Target, phospholipase A2 from Didymodactylos carnosus: MYRPITDEMYLDFTHSRHFFQFGIMILSETHRNPLDYNDYGCHCGANRYSIQQEPLDDVDKCCQQHDLCYKQCTNVQIPQPSRYVYKATVVLNDIVCKDDQNTCGYKICMCDKQAAECFGKSKYNAEYKNYDIKKCTP

Starting binder, a nanobody: QVQLVESGGGLVQAGGSLRLSCAASGSDSTMDPFGWYRQAPGKQRDFLAVIIEDGKAAYADSVKGRFTISRDNAKNTAYLQMNSLKVEDTAVYYCAAEDEDDPDVVYWGQGTQVTVSS

Computed backbone of the complex, before any changes:
Amino acid sequence: MYRPITDEMYLDFTHSRHFFQFGIMILSETHRNPLDYNDYGCHCGANRYSIQQEPLDDVDKCCQQHDLCYKQCTNVQIPQPSRYVYKATVVLNDIVCKDDQNTCGYKICMCDKQAAECFGKSKYNAEYKNYDIKKCTP
Amino acid sequence: QVQLVESGGGLVQAGGSLRLSCAASGSDSTMDPFGWYRQAPGKQRDFLAVIIEDGKAAYADSVKGRFTISRDNAKNTAYLQMNSLKVEDTAVYYCAAEDEDDPDVVYWGQGTQVTVSS
């Protein structure tokens, strides 16, 4: 029997990085390997912002919404939203974004939180893992 | 440019132990965080553990209680102590890390093979 994640999910990321911090949110909400949500469907993964295809399922829709959420924090000085450092506490099913609400750090953290919660409520379809992005046509 | 080099893999009997190392070079800054992943033949890469600069760690359910991630900040190195190894732990083990000064980039090592025999 595996130990509950909660004993080791009290992480305070003070120099937070998108890859690991978002991954821990996903692990907490889904109990799945966070990389299950990379290269999934048409919208989950790197360089998917230009894809116009309708989401293939609810997980793919979570990713599309996540991409759209990130757009609120695009500007001249930091054109890549994933570069915002933010602070969060992750406890089983409870993700707390700790930055000032008026900052892009907070907003990007909330985007990640919302995506992780969305994944947790959505059916995972293994057939869409490593989906051929060339099939993602309007 | 940052390079991560894993070492410590090999052949071990079920129930045995191995200690993996991941040494980061090519940057003046500390890696934060470090993580360990693995990939078995015909399967996707799997998250195992992450450790942040202050030494706090989180683990995937499949390895909790058997695997321990640690780090030595002076050496810019992470470790994975693997105990009570099972045949199912057979995989290529990868280290990953972010440079705290360049958070957009995830660096990956080349991988080290771990084979657990029954």
């Amino acid at each position: 029997m595996y130990r509950p994640i909660t004993d080791e999910m009290y992480l305070d990321f003070t120099h937070s990085r998108h890859f690991f911090q978002f991954g821990i949110m996903i692990l907490s909400e889904t109990h799945r390997n966070p990389l299950d949500y990379n290269d999934y469907g048409c919208h989950c993964g790197a360089n998917r912002y230009s894809i116009q295809q309708e989401p293939l399922d609810d997980v793919d829709k979570c990713c599309q919404q996540h991409d759209l959420c990130y757009k609120q924090c695009t500007n001249v000085q930091i054109p890549q939203p994933s570069r915002y450092v933010y602070k969060a506490t992750v406890v089983l099913n409870d993700i707390v974004c700790k930055d000032d609400q008026n900052t892009c750090g907070y907003k990007i953290c909330m985007c990640d939180k919302q995506a992780a919660e969305c994944f947790g409520k959505s059916k995972y379809n293994a057939e869409y893992k490593n989906y051929d992005i060339k099939k993602c046509t309007p | 440019q940052v390079q991560l080099v894993e070492s410590g893999g090999g052949l071990v009997q079920a129930g045995g132990s191995l200690r993996l190392s991941c040494a980061a070079s090519g940057s003046d800054s500390t890696m934060d965080p470090f993580g360990w992943y693995r990939q078995a033949p015909g399967k996707q890469r799997d998250f195992l553990a992450v450790i942040i600069e202050d030494g706090k760690a989180a683990y995937a359910d499949s390895v909790k209680g058997r695997f321990t991630i640690s780090r030595d900040n002076a050496k810019n190195t992470a470790y994975l102590q693997m105990n009570s190894l099972k045949v199912e732990d057979t995989a290529v083990y990868y280290c990953a890390a972010e440079d705290e000064d360049d958070p957009d980039v995830v660096y990956w090592g080349q991988g080290t093979q771990v084979t657990v025999s029954s």

The site on the target spans a strand bearing Leu11 and Phe13, a loop bearing His15 and Arg17, and a greasy helical face of Phe19, Phe20, Ile24 and Leu27, with Asn33 and Leu35 nearby. Numbering runs sequentially along each chain, without an antibody scheme. All structures and binding outcomes here are computed rather than measured. Each trial alters the binder's running best, which changes only when swaps are kept.

Is leucine in place of Ile52 an improvement over the starting design?

Prediction: Yes, an improvement. In CDR2, isoleucine rests against the target's Phe13, while leucine also reaches Leu11. Branching farther from the backbone probably suits this hydrophobic strand. The binder's Lys64 also gains a salt bridge to the target's Glu8. The swap is kept.

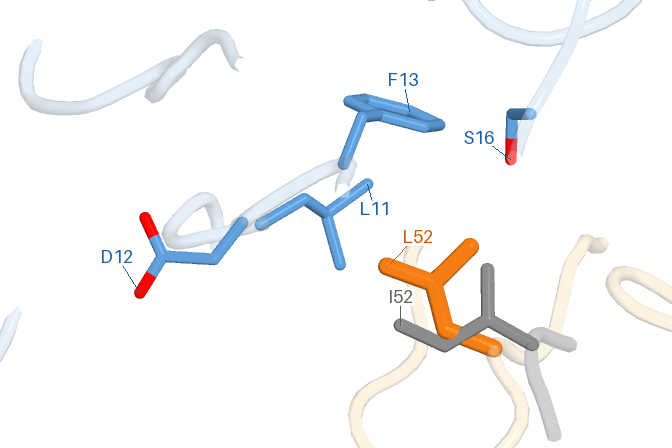
Leucine in place of Ile52 near the target's Leu11 and Phe13, with the old side chain gray, the new orange and the target blue. Each close-up shows one of several predicted models, with close polar atoms joined by dashes; the text follows the consensus of the predictions, so the two can differ.

How do tryptophan in place of Ala58, valine in place of Glu100 and glutamine in place of Asp104 alter the interaction?

Prediction: It is greatly diminished, and no reliable complex emerges. CDR2's Ala58 sits against the target's Met9 and Leu11, where tryptophan may be too bulky. In CDR3, Glu100 grazes the target's His15 and Asp104 meets its Arg83, so lost negative charge could also matter.

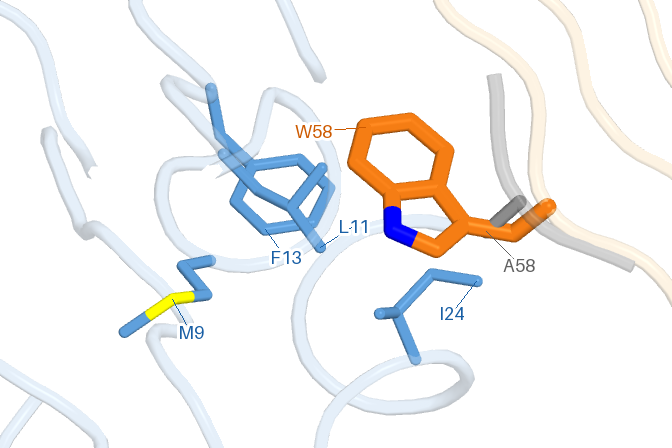
Tryptophan in place of Ala58 near the target's Met9, Leu11 and Phe13.

Does tyrosine in place of Leu52 sacrifice binding strength?

Prediction: Yes, strength is sacrificed. The binder shifts, and tyrosine leaves the target's Leu11 and Phe13 to lie against Thr89 and hydrogen-bond to the Val90 backbone. Framework contacts with the target's Asn33, Pro34 and Leu35 are lost. The ring seems too large for leucine's spot.

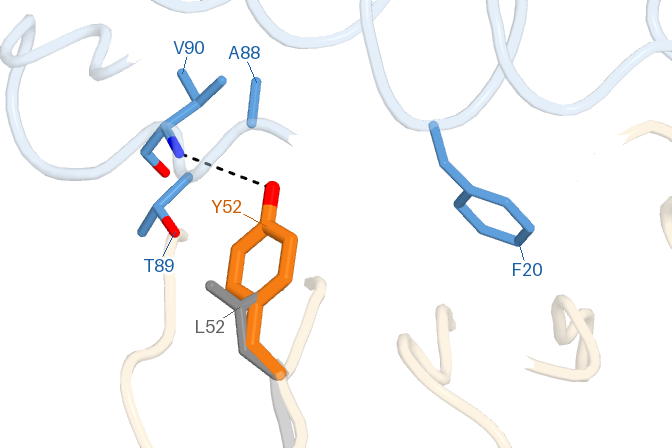
Tyrosine in place of Leu52 near the target's Thr89 and Val90, with the old binder overlaid on the new pose.

With valine in place of Ala97, is the binder expected to keep, gain or lose binding?

Prediction: It is likely to gain binding. Either side chain only brushes the target's Phe20, but farther along CDR3, Glu100's backbone now hydrogen-bonds to the target's Arg17, and Asp102 forms a salt bridge with its Arg83. Valine may help indirectly by settling the loop. It is kept.

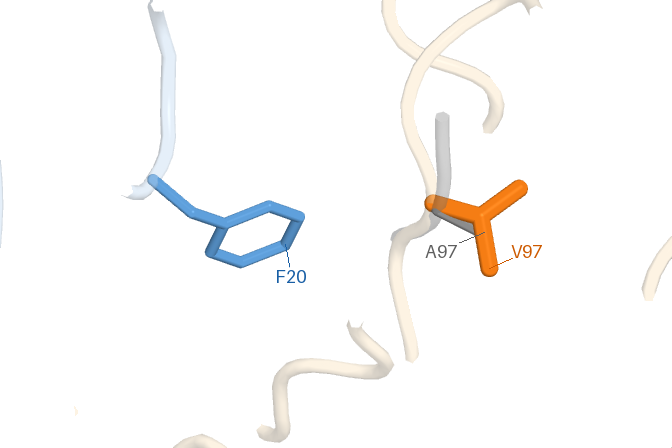
Valine in place of Ala97 near the target's Phe20.

Is binding preserved with arginine in place of Gly35, alanine in place of Val50 and asparagine in place of Asp99?

Prediction: No, it is sharply reduced, with no dependable pose. CDR1's Gly35 lies near the target's Phe20, an unpromising spot for a long, charged side chain. Alanine would shorten CDR2's Val50, which covers the target's Phe20 and Ile24. CDR3's Asp99 only skims the target's Arg17. The blame cannot be divided.

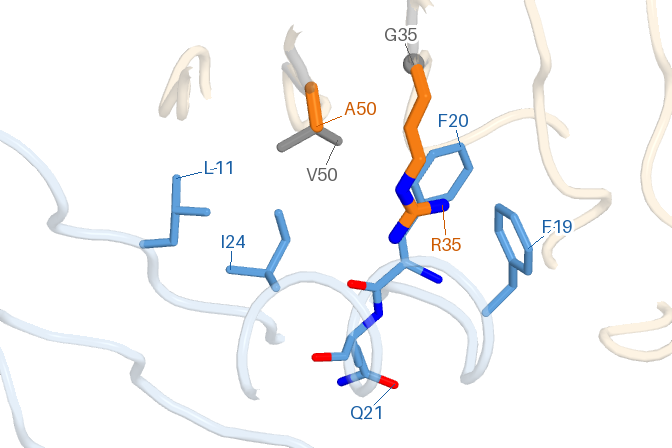
Arginine in place of Gly35 and alanine in place of Val50 near the target's Phe20 and Ile24, overlaid on the earlier pose.

Do glycine in place of Ser29 and glutamine in place of Lys56 compromise binding?

Prediction: They don't; they strengthen it. CDR1's position 29 has no lasting contact either way. In CDR2, lysine hardly meets the target's Tyr10 and Leu11, whereas glutamine lies against Leu11 and Asp12 and hydrogen-bonds to the Asp12 backbone. That bond is a plausible cause, though this trial cannot separate the swaps. Both are kept.

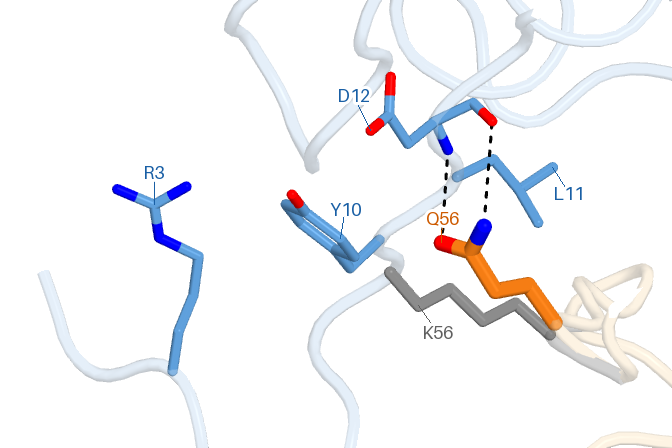
Glutamine in place of Lys56 near the target's Tyr10, Leu11 and Asp12.

Do aspartate in place of Ala58, aspartate in place of Glu98 and tyrosine in place of Glu100 improve on the running best?

Prediction: No, they are a large step backward, leaving the pose uncertain. CDR3's Glu98 hydrogen-bonds to the target's backbone at Arg17, Phe19 and Phe20, which a shorter aspartate may not reach. Charge beside the target's greasy Met9 and Leu11 could also hurt, as could disturbing Glu100's backbone bond to the target's Arg17.

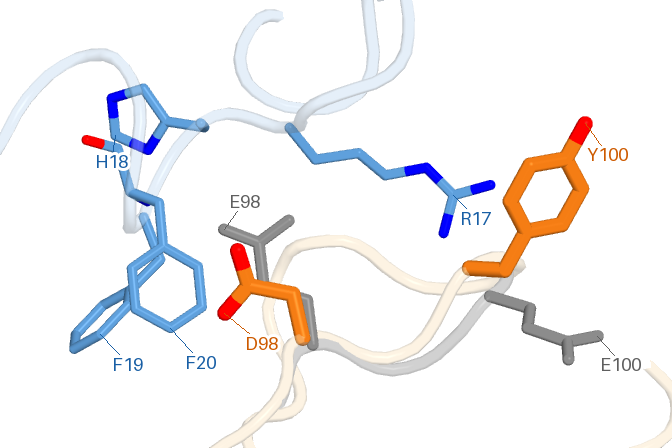
Aspartate in place of Glu98 and tyrosine in place of Glu100 near the target's Arg17 to Phe20, overlaid on the earlier pose.

What do tryptophan in place of Phe34 and leucine in place of Gln56 do to the interaction?

Prediction: It is severely diminished, and the binder finds no convincing placement. Leucine's side chain cannot make glutamine's hydrogen bond to the target's Asp12. CDR1's Phe34 scarcely meets the target's Phe20, so a larger ring might instead disturb the binder's own packing.

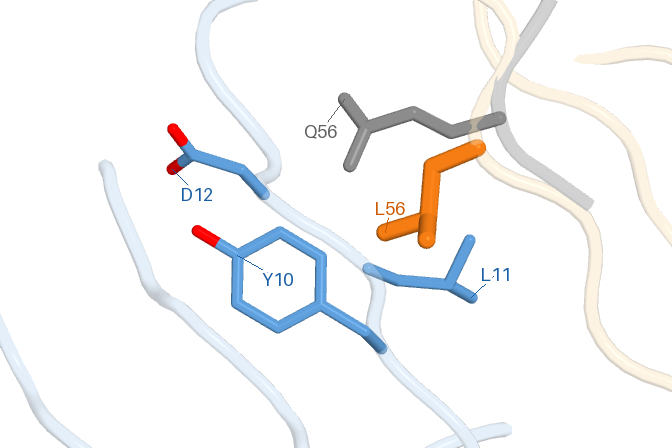
Leucine in place of Gln56 near the target's Tyr10 to Asp12, overlaid on the earlier pose.

Do isoleucine in place of Asp32, asparagine in place of Pro33 and isoleucine in place of Asp102 cost binding strength?

Prediction: Yes, a great deal. In CDR1, position 32 stays marginal and the new asparagine, like proline, rests on the target's Phe20. In CDR3, isoleucine forfeits the salt bridge to the target's Arg83. The pose shifts, and the framework's Gln44 lets go of the target's Leu35 and Lys129. Any of the swaps could contribute.

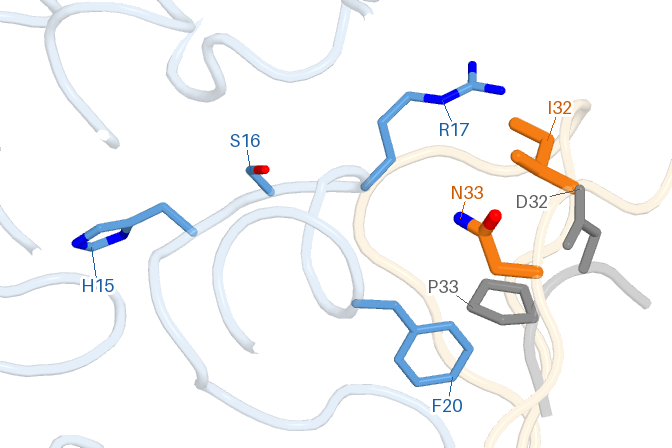
Asparagine in place of Pro33 and isoleucine in place of Asp32 near the target's His15, Arg17 and Phe20.

Should serine in place of Asp54, aspartate in place of Pro103 and proline in place of Val105 keep, gain or lose binding?

Prediction: They are likely to gain binding. CDR2's position 54 stays clear of the target. In CDR3, position 103 gives up the target's Arg83, while the new Pro105 settles against its Arg17. The binder's Pro33 picks up the target's Phe13, and Glu98 trades the target's Phe19 for Ser16. Moving the proline may reshape the loop favorably, but no swap is isolated. All three are kept.

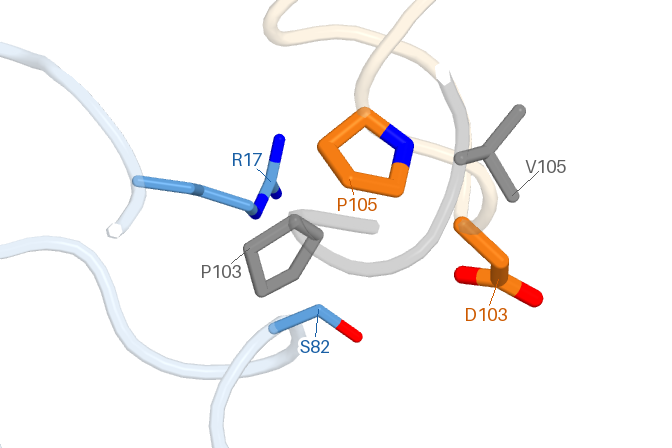
Aspartate in place of Pro103 and proline in place of Val105 near the target's Arg17 and Ser82, with the old binder overlaid on the new pose.

Does binding survive isoleucine in place of Val50 and serine in place of Glu100?

Prediction: Yes, it is essentially preserved. Isoleucine adds the target's Phe13 to valine's contacts with Phe20 and Ile24, while serine loses Glu100's hydrogen bonds to the target's His15 and Arg17. Gains and losses may cancel. The running best stays.

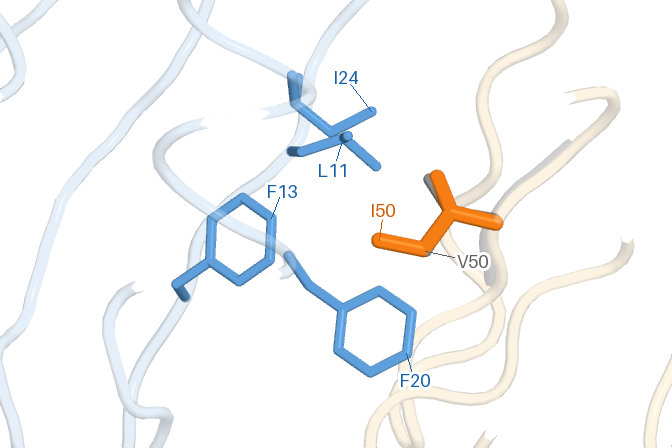
Isoleucine in place of Val50 near the target's Phe13, Phe20 and Ile24.

Does serine in place of Gln56 compromise binding?

Prediction: Yes, binding is compromised. Serine only grazes the target's Tyr10 and Leu11 and is apparently too short to bond to the Asp12 backbone. The binder's Pro33 also loses the target's Phe13.

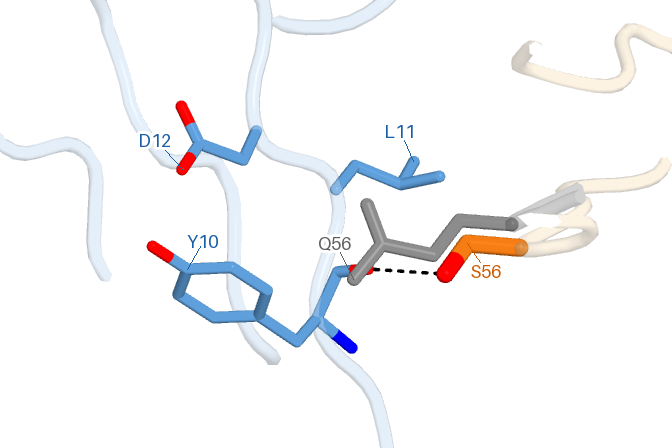
Serine in place of Gln56 near the target's Tyr10 to Asp12.

Are arginine in place of Pro33 and glycine in place of Asp102 an improvement?

Prediction: No, they are a major setback, without a trustworthy pose. Pro33 nestles against the target's Phe13 and Phe20, where arginine would probably be crowded and its charge poorly satisfied. Asp102 by now just brushes the target's Arg17, though glycine could loosen CDR3.

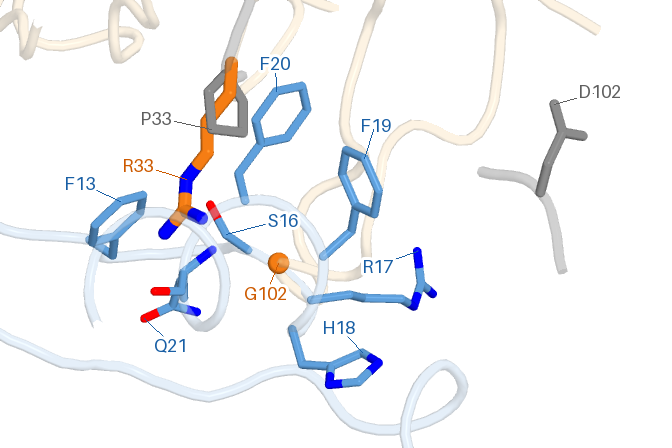
Arginine in place of Pro33 and glycine in place of Asp102 near the target's Phe13, Arg17 and Phe20, overlaid on the earlier pose.

How does lysine in place of Gln56 alter the interaction?

Prediction: It is greatly diminished. Restoring the original lysine removes the bond to the target's Asp12 backbone and leaves only glancing contact with Tyr10 and Leu11. The binder's Gln44 also releases the target's Leu35 and Lys129. With the serine result, this suggests that both glutamine's reach and its amide matter.

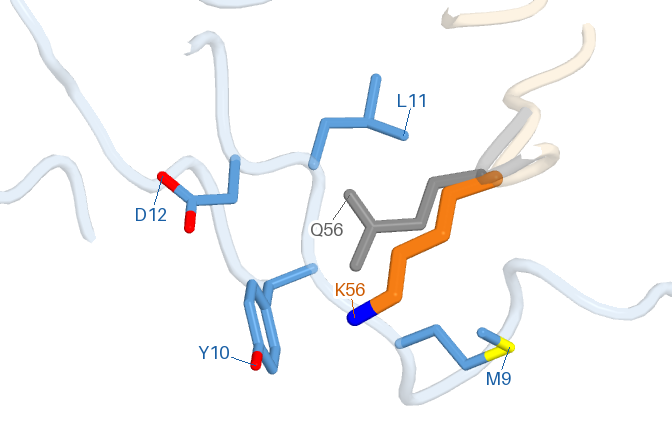
Lysine in place of Gln56 near the target's Met9 to Asp12.

Does proline in place of Leu52 sacrifice binding strength?

Prediction: Yes, heavily. Leucine's hold on the target's Leu11 and Phe13 disappears, the binder shifts, and Gln56 loses its bond to the target's Asp12. Proline likely lacks the reach and may distort CDR2.

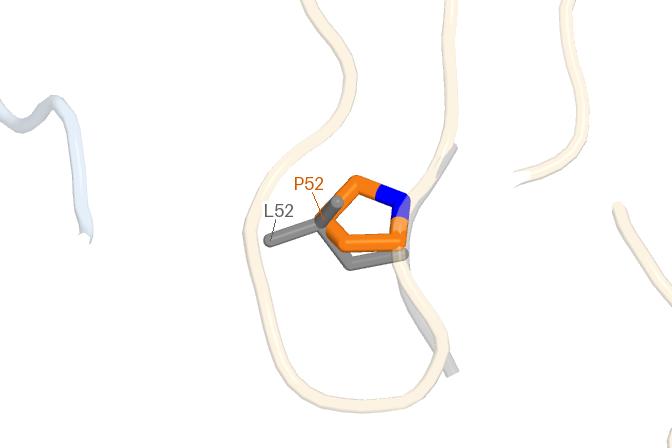
Proline in place of Leu52, with the old binder overlaid on the new pose.

Is isoleucine in place of Glu98 expected to keep, gain or lose binding?

Prediction: It is likely to lose much of it, and no credible pose remains. Glutamate lies along the target's Ser16, Arg17 and Phe20 and hydrogen-bonds to the Arg17 backbone. Isoleucine has no polar tip, so this lone swap suggests that the bond is an important anchor.

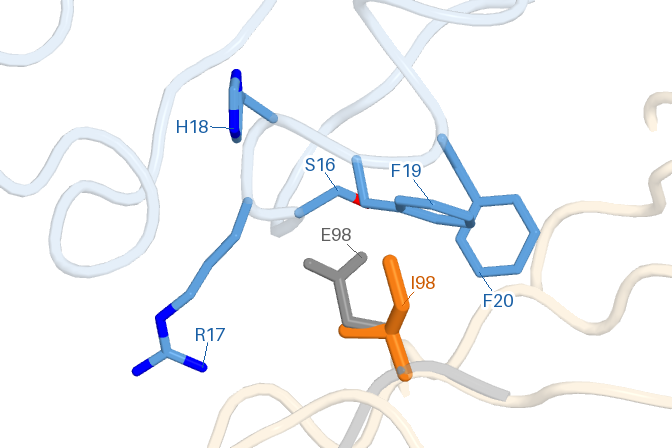
Isoleucine in place of Glu98 near the target's Ser16 to Phe20, overlaid on the earlier pose.

Is binding preserved with phenylalanine in place of Leu52, valine in place of Ala58 and tyrosine in place of Glu98?

Prediction: No, it is much reduced, and the binder sits differently. Positions 52 and 58 leave the target's Met9, Leu11 and Phe13, while tyrosine keeps the target's Phe20 but loses the Arg17 bond. This echoes earlier trouble at these positions without singling one out.

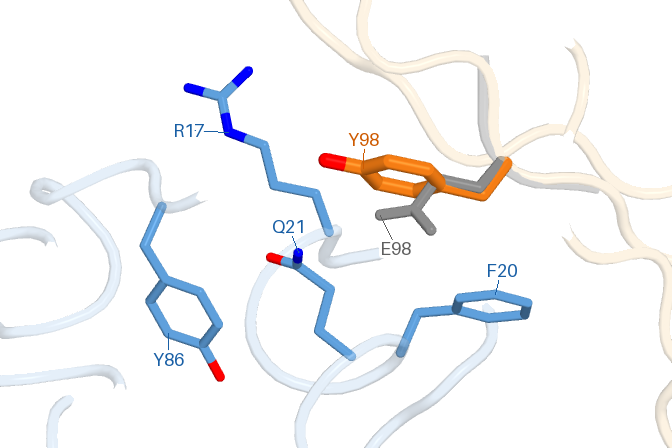
Tyrosine in place of Glu98 near the target's Arg17 and Phe20, with the old binder overlaid on the new pose.

The best design overall carries Gly29, Leu52, Ser54, Gln56, Val97, Asp103 and Pro105. It is predicted to bind far better than the start, with a confidently modelled interface.

Final binder: QVQLVESGGGLVQAGGSLRLSCAASGSDGTMDPFGWYRQAPGKQRDFLAVILESGQAAYADSVKGRFTISRDNAKNTAYLQMNSLKVEDTAVYYCAVEDEDDDDPVYWGQGTQVTVSS

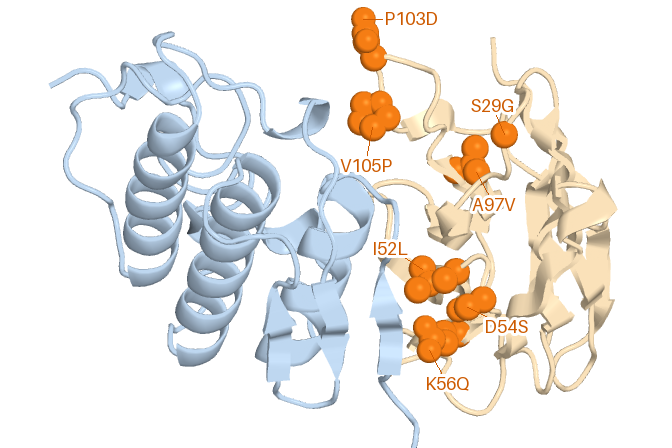
The final complex, with the target pale blue, the binder pale orange and side chains that differ from the start as orange spheres.

The predictions favor compact hydrophobic side chains against this target's greasy surface: Leu52 on its Leu11 and Phe13, Ala58 on its Met9 and Leu11, Pro33 on its Phe13 and Phe20, and valine or perhaps isoleucine at 50 on its Phe20 and Ile24. They favor polar side chains long enough to reach the target's backbone, with Gln56 bonding to its Asp12 and Glu98 to its Arg17, and Val97 apparently supporting CDR3. The binder's Tyr37, Val106 and Trp108 cover the target's Phe19, and residues 44 to 47 hold the region around its Asn33 and Leu35, though none of these was varied.

The predictions argue against tyrosine or proline at binder position 52, serine or lysine at 56, and isoleucine at 98. Bulk or charge at 33, 35 and 58 also looks risky, although that evidence comes only from combined swaps.